Client: Here are the target, ribonuclease P protein component from a Gammaproteobacteria bacterium, and my antibody Fv.

Target: MHDSQEQKLEFQLPKRCRLTGSAQFGAVFSQHKKVSNRHFRILVRYKHDQSDSRIGIIVSRRVSRKAVNRNRIKRQLREAFRLNRHKLKNMDLIVIAHRICETATNDELSGSVIKLLRKLES

Starting Fv: VH: EVQLQQSGTVLARPGASVKMSCEASGYTFDLDLIHWLKKRPGQGLEWIGTILPDFGYISYNQRFKGKAKLTAVTSTSTAYMELSSLTNEDSAVYYCTRNDLISSSGPGMDYWGQGTTLTVSS VL: DIQMTQTTSSLSASLGDRVTISCRASQDVRNMLTWYQQKPDGTVKLLIYYGSNLASGVPSRFSGSGSGTDYSLTISNLEQEDVANYFCQQSYSIPKTFGGGTKLEIK

Predicted starting complex, target first:
């Protein structure tokens, strides 16, 4: 059992930890540093107000034409961020998926993004 | 090479609508921002809005909400701007520009279309 | 709206000179300031982003400086190809806004 409703609650990010609206995305697009690997690019904007770190996710139709697959990728990214956000201080992130993510397994997606998030832990 | 090819000069009557195009080539269209700008004689540039194709991110200058509508078609790598309820104040040159999110360059409008001239007269 | 002001609309200088073009914001833009070059043929090139970072392919004789509300573009060792209109743009606040430009001419 379980598990499905508890896992769903554990996988959900609070709204305060998600980038919402054009102003928040626009701020990151306008000022950021970039880190990347074969699966993802992360745009990161450091804040100075001691607010929660937040994530926005971009998975274009070029990565996959199937919505269920794009949503699978997004869920892996949200969960990886949720479990690691205590190590990420005062930053807004936009994670952009590369085309190779289309055929990546859940473990590959999770491991790959966590490796990038570690580069941001300074 | 990156190119932004804009549609030709438009002559329109007050109250009409016009839809102008910006066809992109030489890069991955749906992964970079497209900005739309207005230039009137004797005035500086005005930012109209920004779209990230295929992601659903759209941000408008409040001054142009209801006046301008931004769309994009990724299959033809073309961004569009529709201007409605035209008045003489809409007579201007309109530019589309690219803002690169993928390469190692910083944010900025690194490629510009040649401009579309709109003349609104009775 | 954040107003961007370039007080000098036209500037005349000699080859080899060092010139400085100023841009002032009506409020702090937190280094979210970009400089552009528009050549006489109408083509536009991104020169500087984040106030001081040189864009790819831009000659090192261009530099940006400043913070807060006051920003400058410096061109060292002027060349004929530098004849252009130079304008600033802030991205700190929506709407994005532009300076009126400074036209650089060679004597």

Where do they meet?

Consultant: The heavy CDRs cover target F25 and F29 on a helix, K34 and R41 on strands, and the loop around R62. The light chain meets target S30, Q31 and H32. Every structure and binding outcome here comes from computation rather than experiment. Numbering runs sequentially along each chain, with antibody residues marked heavy or light. Each mutant is compared with the parent, the best design so far.

Client: True or false: heavy S103→G with light M32→F strengthens binding.

Consultant: True, predicted binding improves, and this becomes the parent. Glycine keeps serine's backbone hydrogen bonds to target K34 and R41, which need no side chain. Phenylalanine rests against target Q31 as methionine does, perhaps offering a broader face. Either replacement could be responsible.

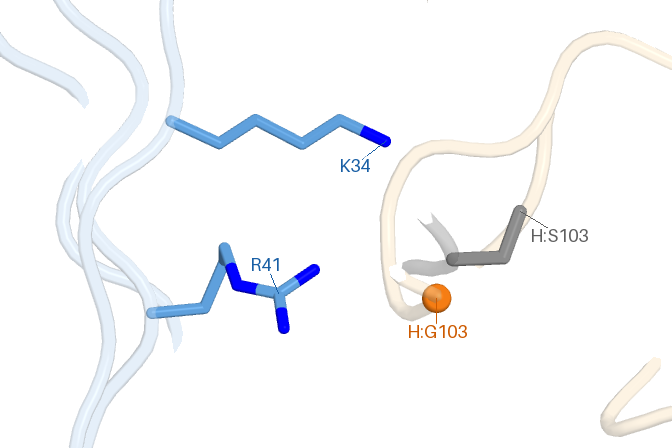
Heavy S103→G beside target K34 and R41, with the old side chain gray, the new orange and the target blue. The close-ups each come from a single predicted structure, whose polar contacts are dashed; the description keeps to bonds found in a majority of the models.

Client: Gain, loss or no change from heavy I58→T, heavy G103→S and light F32→M?

Consultant: A predicted loss. Threonine adds a backbone hydrogen bond to target S22, but serine drops the bonds to K34 and R41, while methionine stays against Q31. Undoing both earlier replacements plausibly outweighs the new bond.

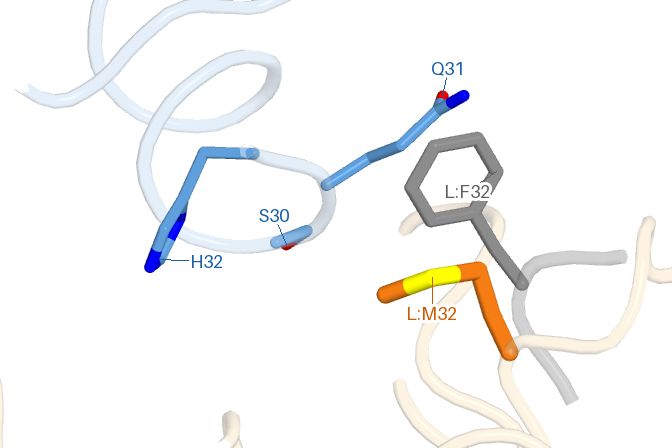
Light F32→M near target S30, Q31 and H32.

Client: I'm worried heavy D100→N, heavy I102→V and light Y92→W might wreck binding. Should I be?

Consultant: Yes, binding is predicted to worsen sharply. Asparagine keeps the backbone bond to target K34, and tryptophan gains contact with Q31. Valine still bonds to target R41 but, one carbon shorter, loses I96. That lost hydrophobic contact is one possible cause.

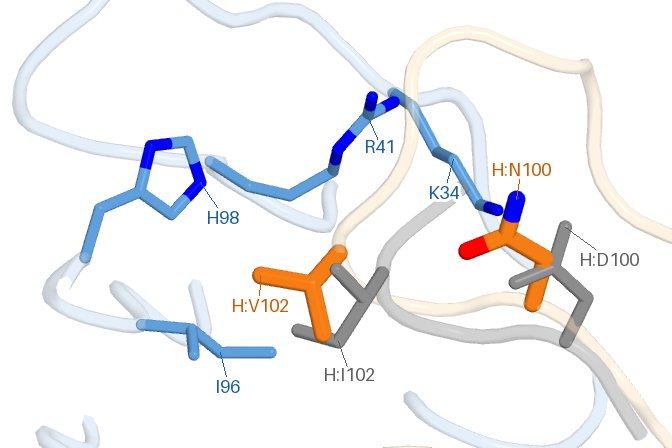
Heavy I102→V and D100→N with target K34, R41, I96 and H98.

Client: Does heavy D54→E with heavy G103→S weaken binding?

Consultant: Yes, in the prediction it does. Aspartate sits against target S60 and hydrogen-bonds to the R61 backbone; the longer glutamate only grazes them. Serine loses the K34 bond, and light K96 its bond to target S30. New light-chain contacts with target H32 and H48 apparently cannot compensate.

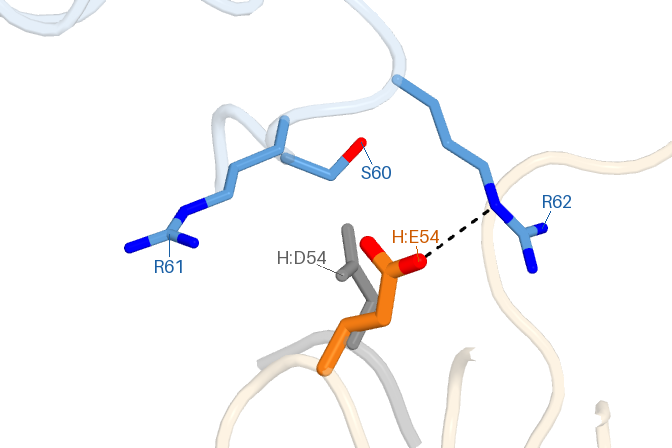
Heavy D54→E by target S60, R61 and R62.

Client: Would heavy L31→Q, heavy L33→I and light S91→D bind better or worse than the parent?

Consultant: Far worse, by prediction, with no reliable placement on the target. In the parent, heavy L31 brushes target S60 and I96, heavy L33 leans on F29, and light S91 on S30. Added polarity, altered branching or a buried charge could each disturb that fit.

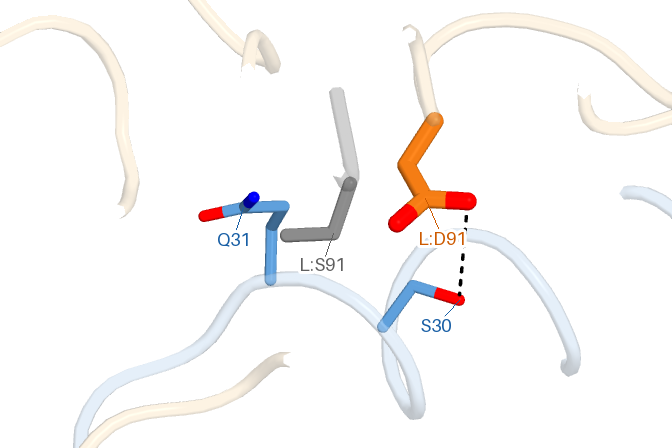
Light S91→D near target S30 and Q31.

Client: True or false: heavy D30→G, light R30→D and light K96→H strengthen binding.

Consultant: False; predicted binding is essentially unchanged, so the parent stays. Glycine gives up the salt bridge to target R62, but heavy D54 forms one instead, which may compensate. Histidine trades lysine's hydrogen bond to target S30 for packing, and the new aspartate only skims Q31 and H48.

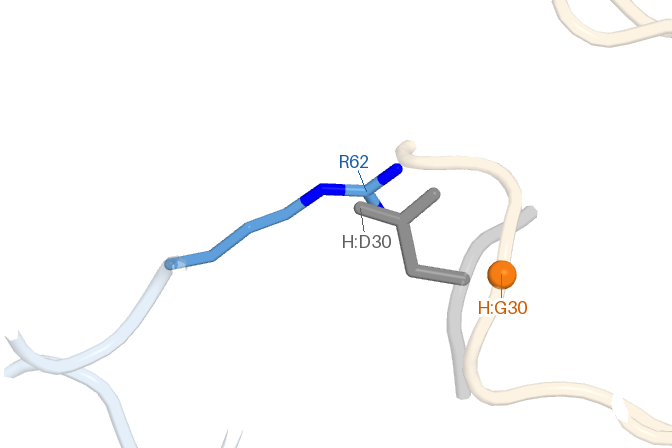
Heavy D30→G beside target R62.

Client: Gain, loss or no change from heavy L31→S, heavy Y57→L and light Y50→N?

Consultant: A large predicted loss. Leucine keeps tyrosine's contacts with target F25 and F29 but misses S22, and heavy D54 loses its R61 bond. Serine holds no contact, nor does either residue at light 50. The helix may prefer a broad ring, though the other replacements could matter too.

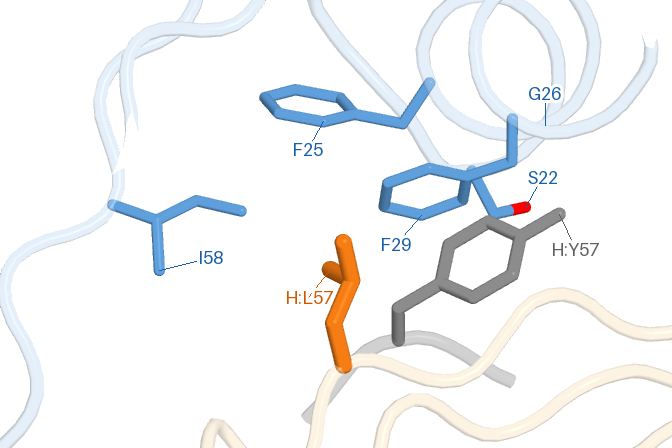
Heavy Y57→L with target S22, F25, G26, F29 and I58.

Client: Should I worry about heavy L31→F, heavy L101→Q and light Y92→L?

Consultant: Yes, predicted binding falls steeply, and no dependable complex emerges. In the parent, heavy L101 nestles against target F29 and L43, greasy surroundings that probably suit glutamine poorly. The other two positions make only glancing contact, yet every mutant so far altering heavy L31 fares badly.

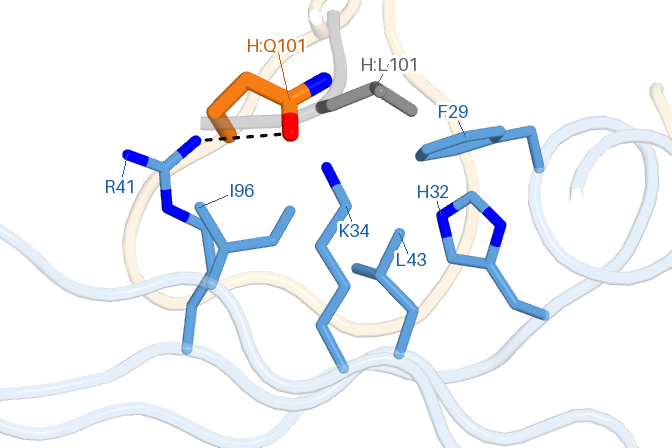
Heavy L101→Q among target F29, K34, R41, L43 and I96.

Client: Do heavy Y57→W, G106→T and P107→N weaken binding?

Consultant: No, they are predicted to strengthen it, giving a new parent. Tryptophan keeps target F29 and trades S22 and F25 for G26. Threonine adds a backbone bond to target K34, while asparagine, unlike proline, donates a hydrogen bond to the H32 backbone. Heavy G103 loses its bonds as heavy S104 gains one to target R41, suggesting that CDR-H3 resettles along the strands.

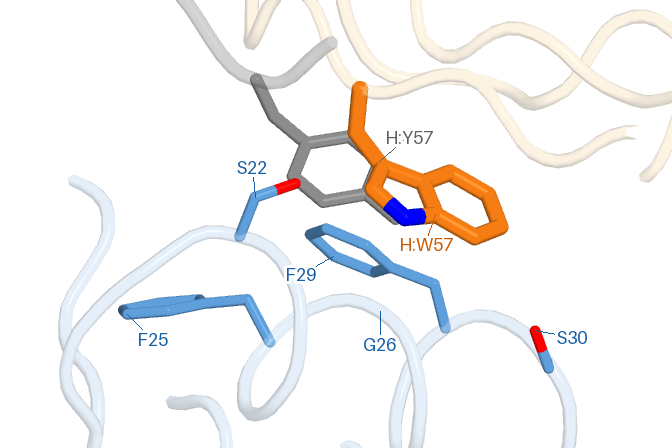
Heavy Y57→W against target S22, F25, G26, F29 and S30.

Client: Would heavy W57→Y, heavy I102→L and light I94→L do better or worse than that parent?

Consultant: Better, as modelled, and all three carry forward. Tyrosine spans target S22, F25, G26 and F29. Heavy L102 exchanges a backbone bond for packing against target R41 and H98, keeping I96, and light L94 reaches G26 as well as S30. Wider coverage may explain it, and tryptophan is evidently dispensable.

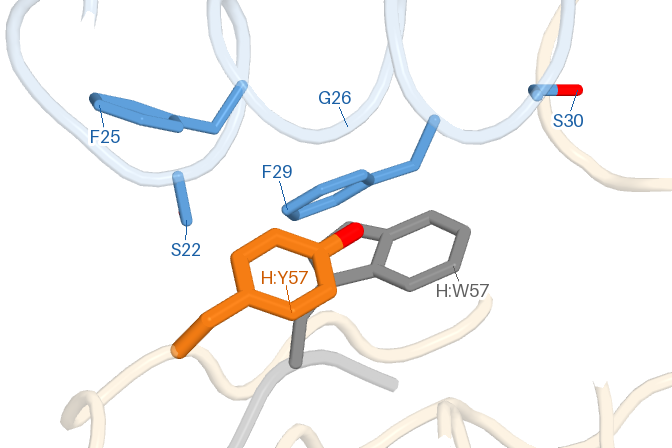
Heavy W57→Y against target S22, F25, G26, F29 and S30.

Client: True or false: heavy S105→V with light Y92→E strengthens binding.

Consultant: False; predicted binding gets weaker. Valine, like serine, hardly reaches target K34. Glutamate hydrogen-bonds to target Q31 where tyrosine lies against it. An exposed polar bond competes with water, so it may not repay the lost ring.

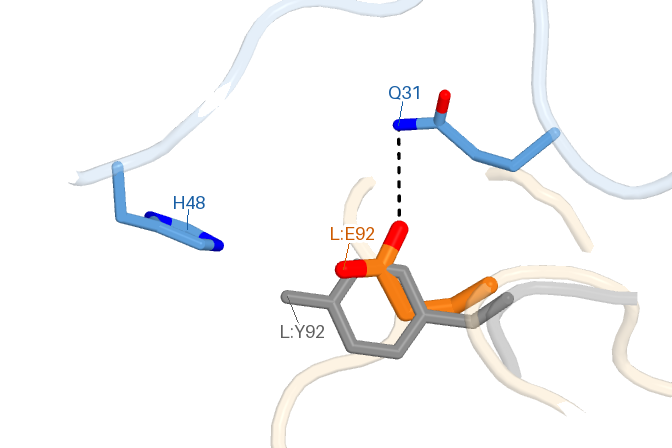
Light Y92→E near target Q31 and H48.

Client: Gain, loss or no change from heavy L101→I and S104→F?

Consultant: A large loss is predicted. Isoleucine keeps target F29 but loses I96 and the backbone bond to R41. Phenylalanine leans on R41 but forfeits serine's backbone bonds to K34 and R41. Branching near the backbone or extra bulk may pry the loop off the strands.

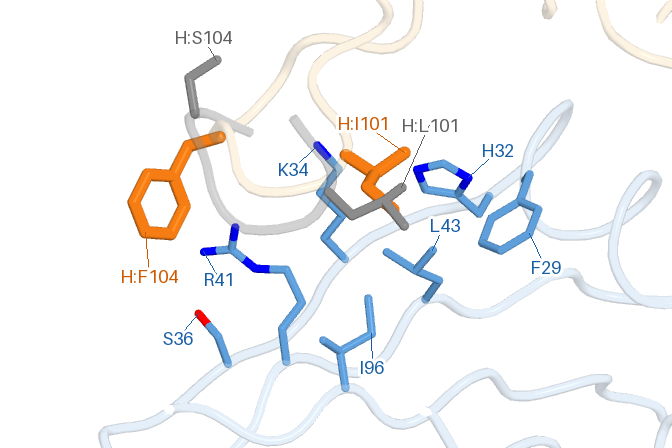
Heavy L101→I and S104→F with target F29, K34, R41, L43 and I96.

Client: Could heavy G103→S and S105→Q wreck binding?

Consultant: No, they seem to leave predicted binding alone, and the parent stands. Both positions only graze target K34 or R41, before and after. With heavy 103 no longer supplying backbone bonds, serine may have little to disrupt.

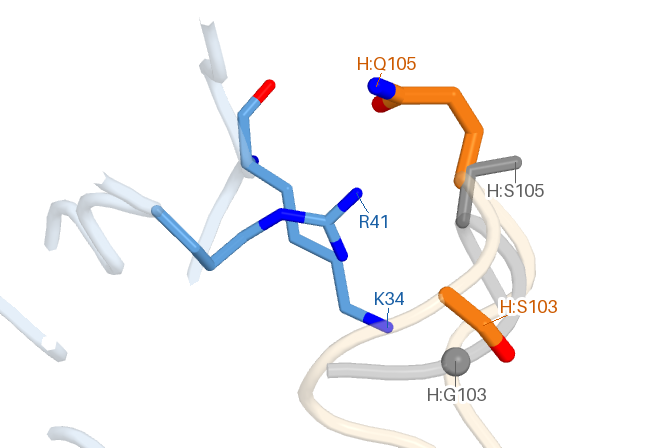
Heavy S105→Q and G103→S near target K34 and R41.

Client: Do heavy F29→V, Y57→G and D100→L weaken binding?

Consultant: Yes, they are expected to. Valine and leucine gain backbone bonds to target R62 and K34 respectively, but glycine leaves the helix largely uncovered, and light S91 loses its bonds to target S30. The missing ring is my main suspect.

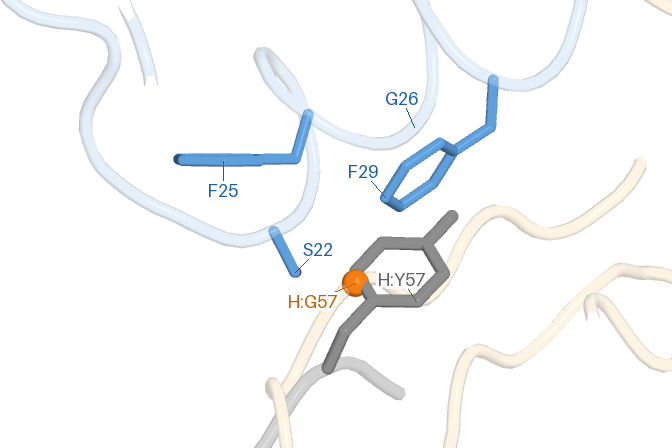
Heavy Y57→G by target S22, F25, G26 and F29.

Client: Would heavy N99→E with D100→G bind better or worse than the parent?

Consultant: Better, by prediction, so it becomes the parent. Neither residue at heavy 99 holds a target contact, while glycine gains a backbone bond to target K34. Heavy F55 picks up target F29, and heavy L101 swaps I96 for L43. Flexibility may help the loop settle, but losing mutants gain that K34 bond too, so the contacts don't fully explain this.

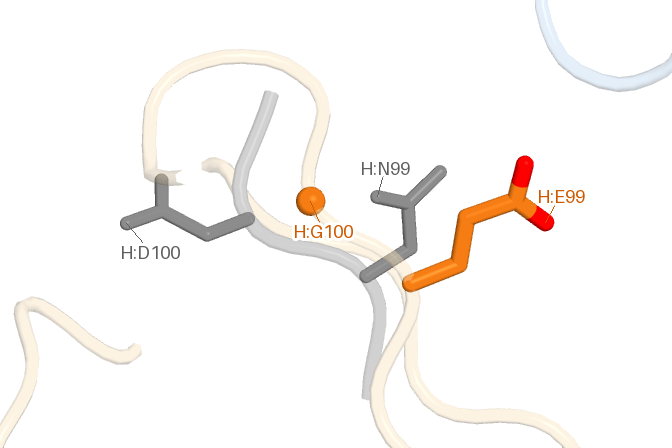
Heavy D100→G and N99→E, with no target residue close enough to draw.

Client: True or false: heavy G100→P, N107→D and M109→F strengthen binding.

Consultant: False; predicted binding is about the same, and the parent stays. Proline keeps the K34 bond, which argues against flexibility being essential. Aspartate loses asparagine's bond to the target H32 backbone, and heavy 109 remains out of contact. A new bond from light K96 to target S30 may offset the loss.

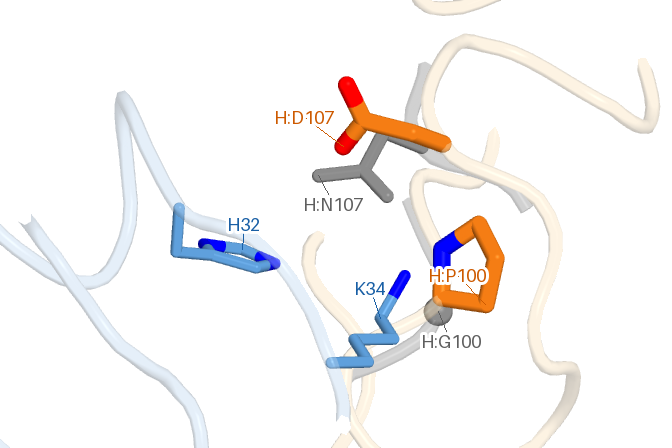
Heavy N107→D and G100→P beside target H32 and K34.

Client: Which design comes out best overall?

Consultant: The one carrying heavy N99→E, D100→G, I102→L, S103→G, G106→T and P107→N, plus light M32→F and I94→L. It is predicted to bind far better than the start, with a confidently modelled interface.

Final Fv: VH: EVQLQQSGTVLARPGASVKMSCEASGYTFDLDLIHWLKKRPGQGLEWIGTILPDFGYISYNQRFKGKAKLTAVTSTSTAYMELSSLTNEDSAVYYCTREGLLGSSTNGMDYWGQGTTLTVSS VL: DIQMTQTTSSLSASLGDRVTISCRASQDVRNFLTWYQQKPDGTVKLLIYYGSNLASGVPSRFSGSGSGTDYSLTISNLEQEDVANYFCQQSYSLPKTFGGGTKLEIK

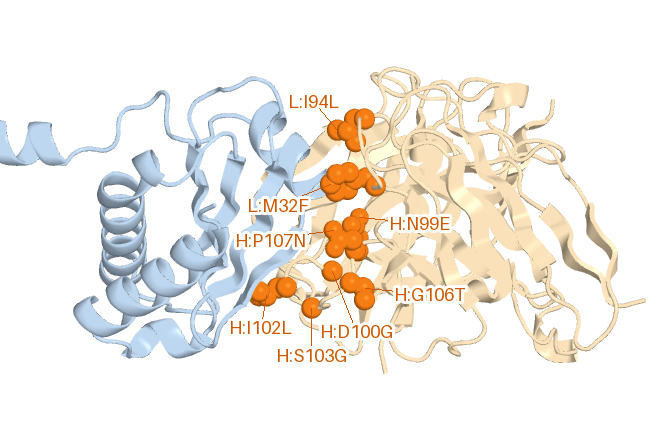
The final complex, target pale blue and antibody pale orange, with side chains differing from the start as orange spheres.

Client: So what does this target want?

Consultant: The predictions favor hydrophobic cover around target F29: leucines at heavy 33, 52 and 101, and aromatic rings at heavy 55 and 57. They also favor CDR-H3 backbone bonds to target K34 and R41, through heavy G100, L101, L102, S104 and T106, with heavy L102 reaching target I96. At the edges, rings at light 32 and 92 suit target Q31, light L94 covers S30, and an aspartate at heavy 30 or 54 pairs with R62.

Avoid stripping the ring from heavy 57 or light 92, making heavy 101 polar or beta-branched, shortening heavy 102, enlarging heavy 104, or disturbing heavy L31. These replacements all come in combinations, so each warning is an inference.